The binder in this study covered a largely helical surface of a bacterial YozE SAM-like domain-containing protein, where acidic side chains lay beside hydrophobic ones and a short loop linked the helices. It was a nanobody, numbered here sequentially along the chain, like the target, rather than by an antibody scheme. All structures and effects described were computed by a predictive model, not measured.

Target sequence: MNFYEWMIGKYYGKDTPRGDLAGDMKHEEEGFPKDGDRQRILDYLDGMFACDECIALFKRCWRDYEKAVPDEGK

Starting nanobody: QVQLVESGGGLAQAGGSLRLSCAASGRTSSLRAMAWFRQPPGKEREFVAAGSWSSDSTYYADSVKGRFTISRDNAKNTVYLQMNSLKPEDTAVYYCAAGQSRLMRLPRNYDYWGQGTQVTVSS

In silico complex, binder last:
Amino acid sequence: MNFYEWMIGKYYGKDTPRGDLAGDMKHEEEGFPKDGDRQRILDYLDGMFACDECIALFKRCWRDYEKAVPDEGK
Amino acid sequence: QVQLVESGGGLAQAGGSLRLSCAASGRTSSLRAMAWFRQPPGKEREFVAAGSWSSDSTYYADSVKGRFTISRDNAKNTVYLQMNSLKPEDTAVYYCAAGQSRLMRLPRNYDYWGQGTQVTVSS
């Protein structure tokens, strides 16, 4: 399960900052780097003018993703 | 729904200034960002500037940095684009956009669009 799928499954539709981020990611569906590692997703967010708060939120979500979905396919 | 109305476009000479306004009405409480895009004659719509509702973050296309300033008046739900040191290359239809996304660079990041206001800069 990649980060995109995990975020959508866990947070999409919730009225929370993480739910909002999941919604934004879903709206980007074809543009979002679904198979991207942490750095590729950060580079994408930078290129899309994500604010510092969004970057910090992503970093927290990525940390929780790594805990919940151990490194599969490595 | 949200409706956006641009005003302030017109004719200017190179080196001159114009100020665009975009008034938002309707269900504006969910908006996170407002932006200006422009469409030069015969070209695709391109990003100009964006600002966040919840922070002081602003973003500018490289071609307008230092010349254009985005600002807002929360009491009026209005966003402004102050355009200084105008160049003929700034000639375009300028569109106001608003959206709920934390991503602010591309047209797909915005849910609502104004009808556009023409800006023409003569040499």
């Amino acid at each position: 399960m990649n980060f995109y799928e995990w975020m959508i499954g866990k947070y999409y539709g919730k009225d929370t900052p993480r739910g909002d981020l999941a919604g934004d990611m879903k709206h980007e569906e074809e543009g979002f780097p679904k198979d991207g590692d942490r750095q590729r997703i950060l580079d994408y967010l930078d290129g899309m003018f994500a604010c510092d708060e969004c970057i910090a939120l992503f970093k927290r979500c990525w940390r929780d993703y790594e805990k919940a979905v151990p490194d599969e396919g490595k | 729904q949200v409706q956006l109305v641009e005003s302030g476009g017109g004719l200017a000479q190179a080196g001159g200034s114009l100020r665009l306004s975009c008034a938002a009405s309707g269900r504006t409480s969910s908006l996170r960002a407002m932006a200006w895009f422009r469409q030069p004659p015969g070209k695709e719509r391109e990003f100009v500037a964006a600002g966040s509702w919840s922070s002081d973050s602003t973003y500018y296309a490289d071609s307008v940095k230092g010349r254009f300033t985005i600002s807002r008046d929360n009491a009026k739900n209005t966003v402004y684009l102050q355009m200084n040191s105008l160049k003929p290359e700034d000639t375009a239809v300028y569109y106001c956009a608003a959206g709920q996304s934390r991503l602010m660079r591309l047209p797909r990041n915005y849910d609502y669009w104004g009808q556009g206001t023409q800006v023409t800069v003569s040499s």

At the outset, the nanobody's CDR3 loop lay against the target's Asp24, His27, Glu28, Met48, Phe49, Ala50 and Cys54, while its framework Phe47 and CDR2 Tyr59 also met target Phe49. Each mutant was made from, and compared with, the best design so far, called the template.

R105Q replaced a CDR3 arginine that lay across the target's Met48 and Phe49 and formed a main-chain hydrogen bond with Met48. The mutant was predicted to bind worse, and the model could not place it reliably. Glutamine can make the same main-chain bond, so the loss probably reflected arginine's length or charge.

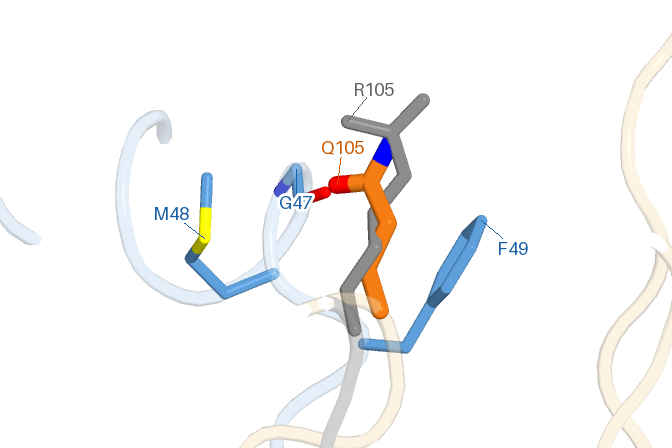
R105Q beside target Gly47, Met48 and Phe49, with the old side chain gray, the new one orange and the target blue, as in all close-ups. Only one of the repeated predictions is pictured each time, with dashes for its possible hydrogen bonds; the discussion ignores those that don't recur across predictions.

L103M/R105L changed the same arginine together with CDR3 Leu103, which rested on the target's Glu28, Met48 and Ala50. The modelled interface deteriorated, leaving no dependable pose. Both replacements were hydrophobic, which was apparently not enough, although their effects could not be separated.

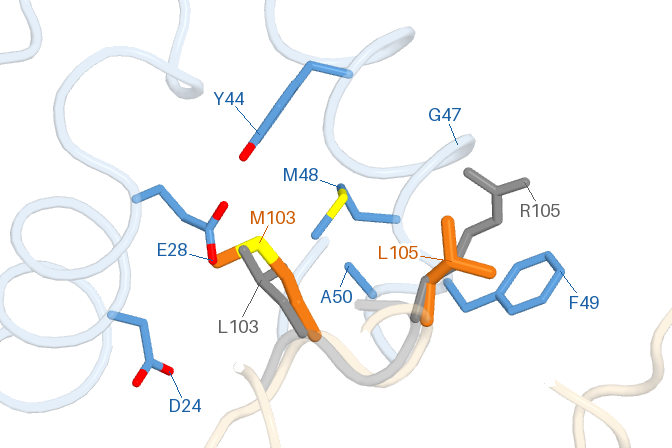
L103M/R105L with target Asp24, Glu28 and the Gly47 to Ala50 segment.

R105D put a short, acidic side chain where arginine had covered target Met48 and Phe49. A large loss was predicted. The binding geometry was uncertain, but aspartate offers little surface for packing and might have been repelled by this acidic face.

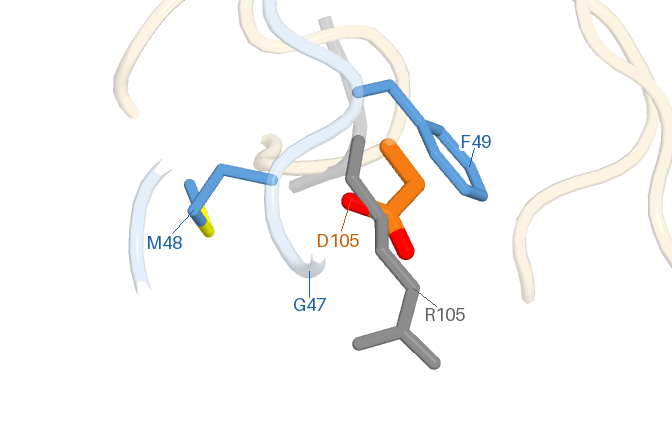
R105D, laid onto the template's pose, near target Gly47, Met48 and Phe49.

L103P exchanged the leucine lying on target Glu28, Met48 and Ala50 for proline. This was predicted to be severely damaging, and no convincing complex emerged. Proline has less reach and constrains the main chain, so it may have both removed packing and distorted CDR3.

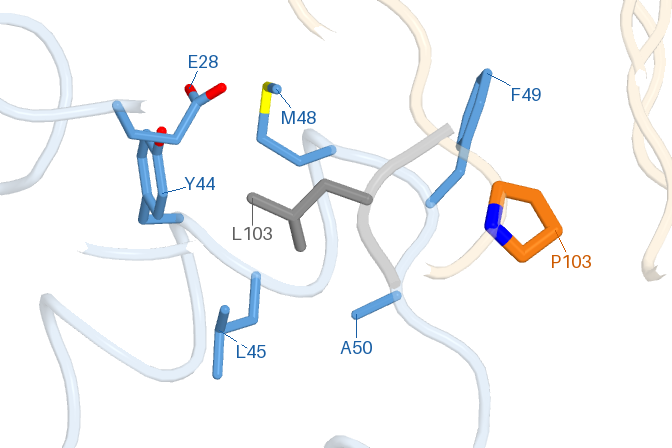
L103P, laid onto the template's pose, near target Glu28, Met48, Phe49 and Ala50.

R105T set a small, branched residue in place of the arginine over target Met48 and Phe49. By the model, the mutant was much less likely to bind, and its orientation was unresolved. Because threonine is neutral, repulsion alone could not explain the losses here; a long side chain seemed to matter.

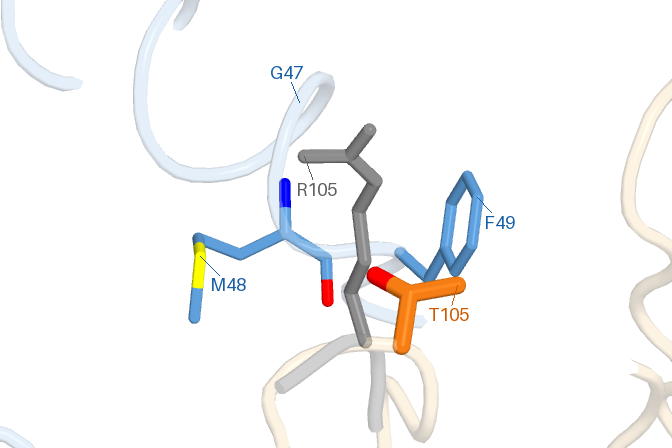
R105T, laid onto the template's pose, beside target Gly47, Met48 and Phe49.

Y59W/Q100R altered the CDR2 tyrosine that leaned on target Phe49 and a CDR3 glutamine with no lasting target contact. The pair was predicted to be tolerated, without advantage, and the template was kept. Trp59 still met Phe49 and Arg100 made no stable contact, while the binder's Met104 lost its packing on Phe49. One aromatic ring could apparently stand in for another.

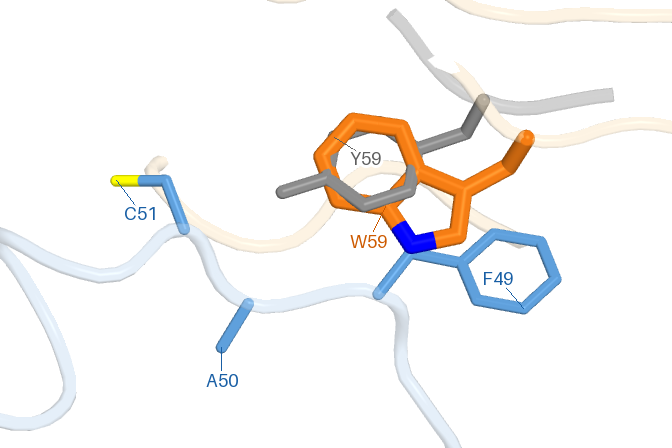
Y59W next to target Phe49, Ala50 and Cys51.

R102F replaced a CDR3 arginine that touched target Cys54 and hydrogen-bonded to Asp24 through its main chain. Predicted binding was essentially unchanged, so the mutation was not carried forward. Phe102 kept the bond and spread over the target's Pro17, Asp20, Leu21, Cys51, Glu53, Cys54 and Leu57. Meanwhile the binder's Leu103 traded target Glu28 for Asp24, and Met104 lost contact with Phe49, changes that may have offset the added packing.

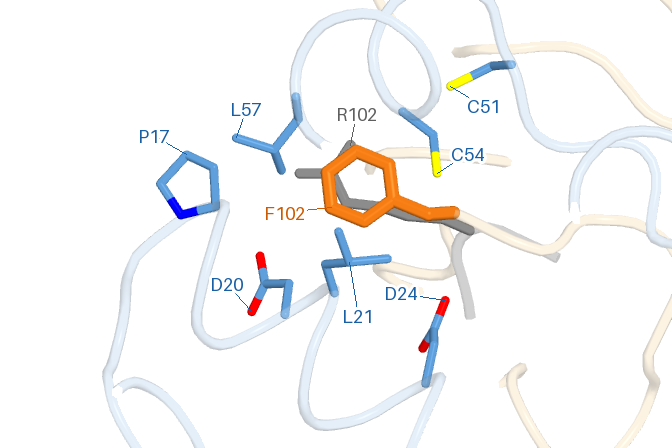
R102F among target Pro17, Asp20, Leu21, Asp24, Cys51, Cys54 and Leu57.

N109W substituted tryptophan for the CDR3 asparagine that hydrogen-bonded to target Glu28. The result was a predicted loss, with no trustworthy arrangement of the chains. The indole may have been too bulky for this polar contact.

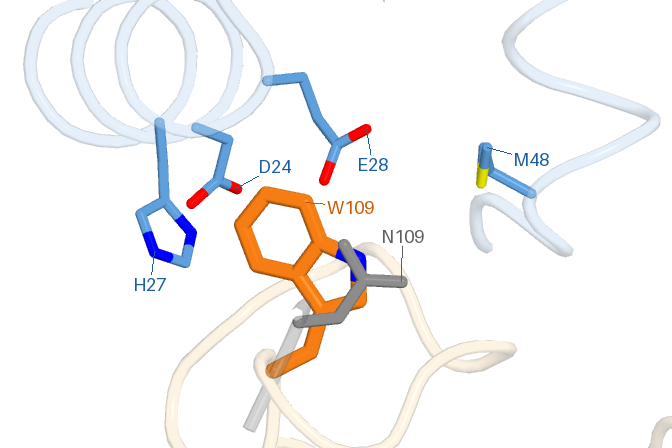
N109W near target Asp24, His27, Glu28 and Met48.

Y59M exchanged the ring resting on target Phe49 for a flexible thioether chain. The mutant was predicted to bind worse. Met59 still reached Phe49, which suggested that a flat aromatic surface served better than hydrophobic contact alone.

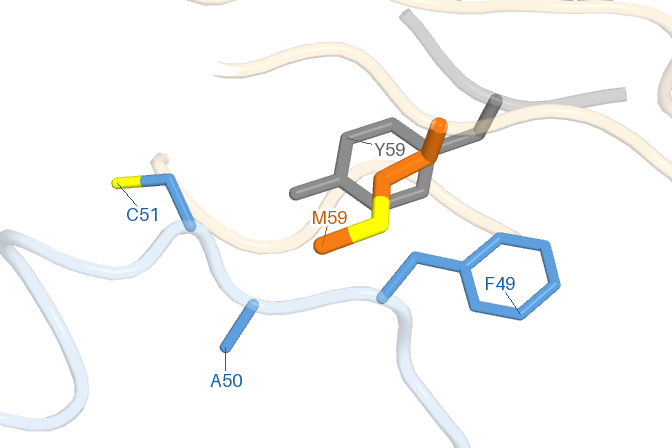
Y59M beside target Phe49, Ala50 and Cys51.

R108Y replaced a CDR3 arginine that formed a salt bridge with target Glu28 and a hydrogen bond from its own main chain to His27. The modelled interface improved, and this mutant became the template. Tyr108 lay against the target's Asp24 and His27. The binder's Arg102 exchanged its main-chain bond to Asp24 for a salt bridge, and Leu103 left Glu28 for Asp24 and Leu45. Ring packing on the helix, with these adjustments, seemingly outweighed the lost ion pair.

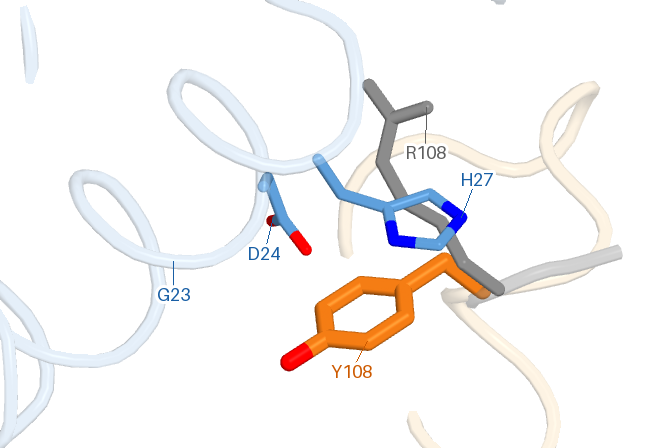
R108Y near target Gly23, Asp24 and His27, with the old binder laid onto the new pose.

R102Y removed an arginine that now touched target Asp20, paired with Asp24 and made a main-chain bond with Cys51. The mutation was predicted to be strongly damaging. Yet Tyr102 covered the target's Asp20, Leu21, Glu53, Cys54 and Leu57 and made main-chain bonds to Asp24 and Cys51, while the binder's Arg32 gained a salt bridge with Asp20. Position 102 lost its salt bridge and Tyr108 its packing on Asp24, but the contacts did not readily explain so large a decline.

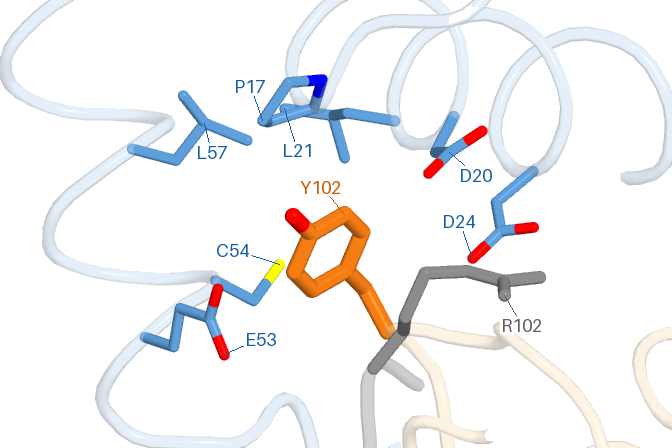
R102Y among target Pro17, Asp20, Leu21, Asp24, Glu53, Cys54 and Leu57.

Y59T/R105Q changed the tyrosine on target Phe49 and the arginine on Met48 and Phe49. The modelled interface deteriorated sharply, and no pose was credible. Stripping packing from both sides of the contact with Phe49 was a plausible cause, though neither mutation could be singled out.

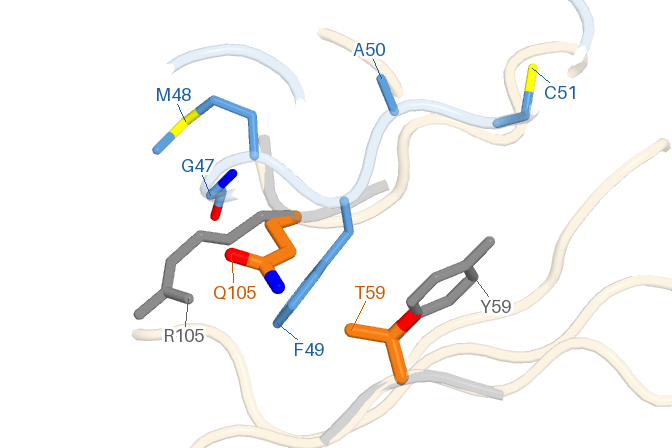
Y59T/R105Q, laid onto the template's pose, along target Gly47 to Cys51.

Y59K/L103A replaced that tyrosine and the leucine now nestled among target Asp24, Leu45, Met48 and Ala50. This mutant was far less likely to bind, by the model, which found no settled placement. The missing ring, the truncated leucine or both could have left hydrophobic target surface uncovered.

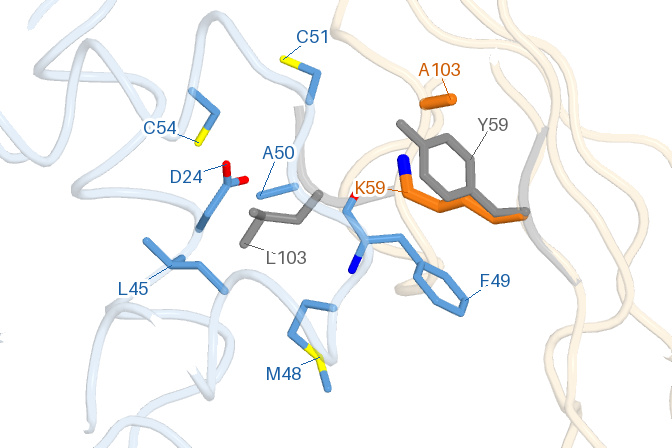
Y59K/L103A, laid onto the template's pose, near target Asp24, Leu45, Met48, Phe49 and Ala50.

Y59V alone shortened the side chain facing target Phe49. The predicted loss was large and the docking uncertain. Valine probably lacked both the ring and the reach that methionine had retained.

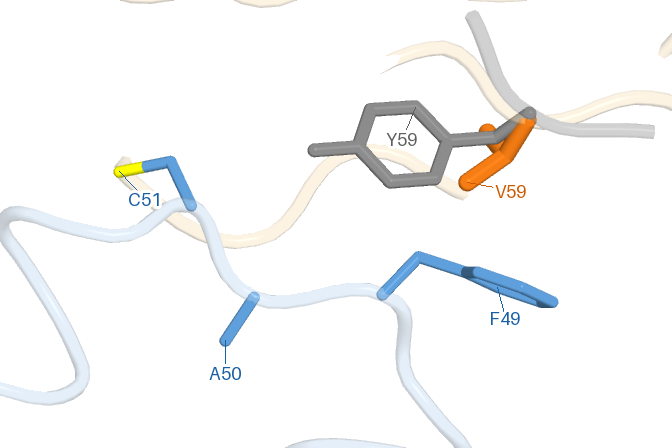
Y59V opposite target Phe49, Ala50 and Cys51.

Y108S removed the ring lying on target Asp24 and His27. Binding was predicted to be worse. Ser108 made only a main-chain bond to His27, the binder's Arg102 lost its salt bridge, and Leu103 lost its packing on Asp24 and Leu45. New polar contacts from the binder's Arg32 and Tyr59 did not compensate. The earlier gain therefore seemed to depend on the tyrosine itself, beyond the removal of arginine.

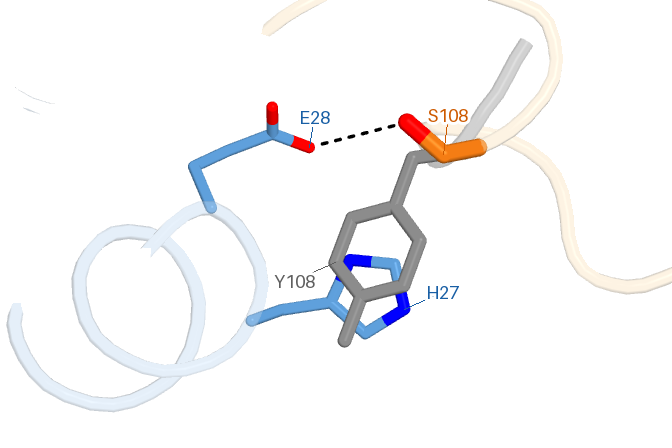
Y108S near target His27 and Glu28, with the old binder laid onto the new pose.

Y59R/R102S altered the tyrosine on target Phe49 and the arginine engaging Asp20, Asp24 and Cys51. The combination was predicted to bind much worse and yielded no reliable structure. Serine could supply neither a salt bridge nor broad packing, and the ring at 59 was gone too, so either mutation might have been responsible.

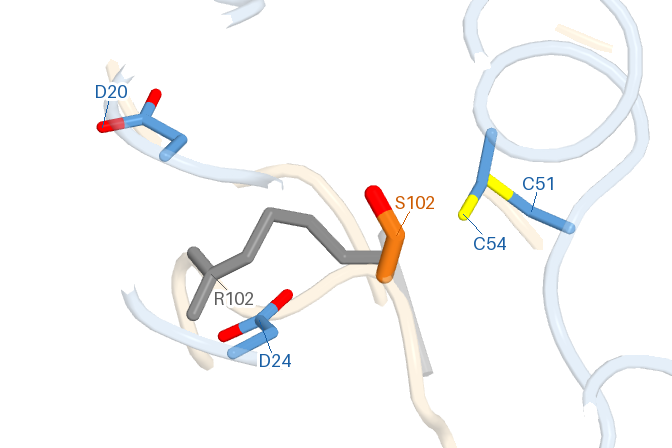
R102S near target Asp20, Asp24, Cys51 and Cys54.

R32K/R102Y changed a CDR1 arginine with no persistent target contact, together with the arginine on target Asp20, Asp24 and Cys51. A large gain was predicted, and the double mutant became the template. The pose shifted. Lys32 formed a salt bridge with Asp20, and Tyr102 covered Asp20, Leu21, Glu53, Cys54 and Leu57, as it had in the single mutant. In CDR2, Ser54 bonded to target Glu53, and Ser57 engaged Cys51 and Asp52.

Only R32K separated this mutant from R102Y, so lysine was decisive alongside Tyr102, although it was never tried alone. Arg32 had also paired with Asp20 in that mutant, so the salt bridge was no sufficient explanation. The slimmer lysine may have let the loops seat more favorably.

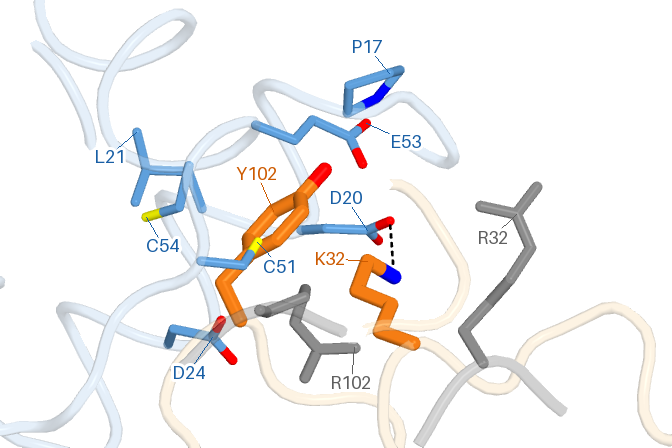
R32K/R102Y with target Pro17, Asp20, Leu21, Asp24, Cys51, Glu53 and Cys54.

S57N enlarged the CDR2 serine that touched target Cys51 and hydrogen-bonded to the main chain and side chain of Asp52. The prediction was neutral, and serine was retained. Asn57 preserved these interactions and added packing on Asp52, while the binder's Met104 lost a main-chain bond with Phe49. Either small polar residue appeared adequate.

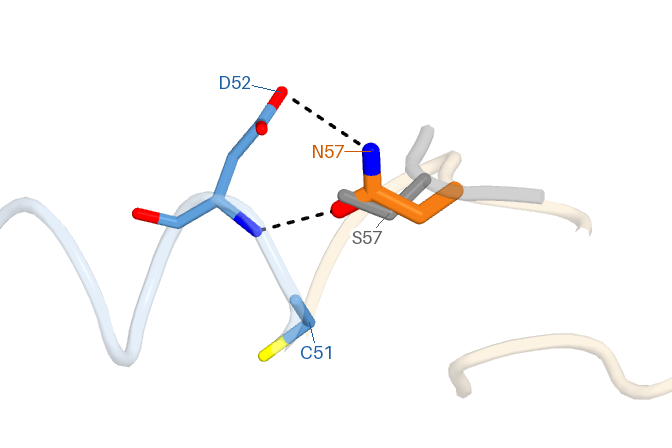
S57N beside target Cys51 and Asp52.

N109H replaced an asparagine that by now only grazed target Glu28 and Met48. The mutation was predicted to be advantageous and was kept. His109 hydrogen-bonded to Glu28 and rested on Met48. Its compact, polar ring probably bridged a gap that asparagine no longer spanned, without the bulk of the tryptophan tried in the starting design.

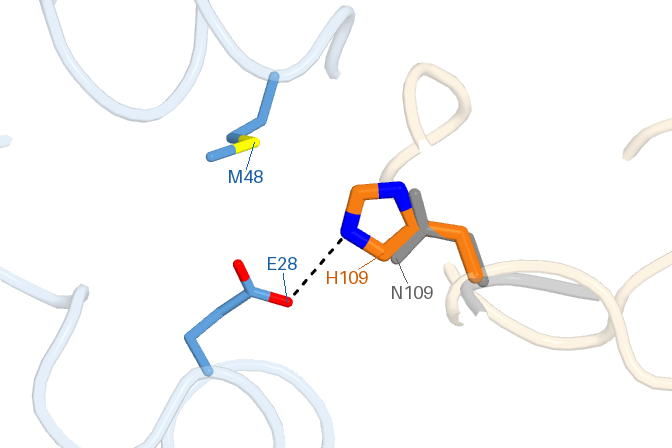
N109H with target Glu28 and Met48.

This mutant, R32K/R102Y/R108Y/N109H, was the best overall. It was predicted to bind far better than the starting nanobody, and its interface was modelled with confidence.

Final nanobody: QVQLVESGGGLAQAGGSLRLSCAASGRTSSLKAMAWFRQPPGKEREFVAAGSWSSDSTYYADSVKGRFTISRDNAKNTVYLQMNSLKPEDTAVYYCAAGQSYLMRLPYHYDYWGQGTQVTVSS

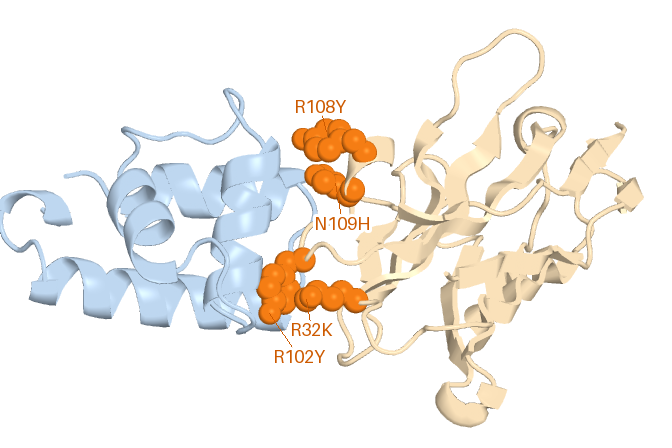
The final complex, with the target pale blue, the binder pale orange and the side chains that differ from the start as orange spheres.

Taken together, the predictions favored a binder that enclosed the target's Met48 to Ala50 segment. That meant an aromatic ring at binder position 59, leucine at 103 and the long arginine at 105, with main-chain bonds from Met104 and Arg105 fastening CDR3 to the target. The binder's Phe47 and Leu106 added packing but, like Met104, were never varied. Around this core, the model preferred tyrosine at 108 against target His27 and Glu28, histidine at 109 between Glu28 and Met48, and a small polar residue at 57 facing Asp52. Tyrosine at 102, over target Leu21, Cys54 and Leu57, was favored only together with lysine at 32, facing Asp20.

The changes to avoid, by these predictions, were nonaromatic residues at 59, proline at 103, short or acidic residues at 105, serine at 108, tryptophan at 109, and Tyr102 with Arg32 left in place. Despite the target's acidity, neither more salt bridges nor broader contact guaranteed a predicted gain.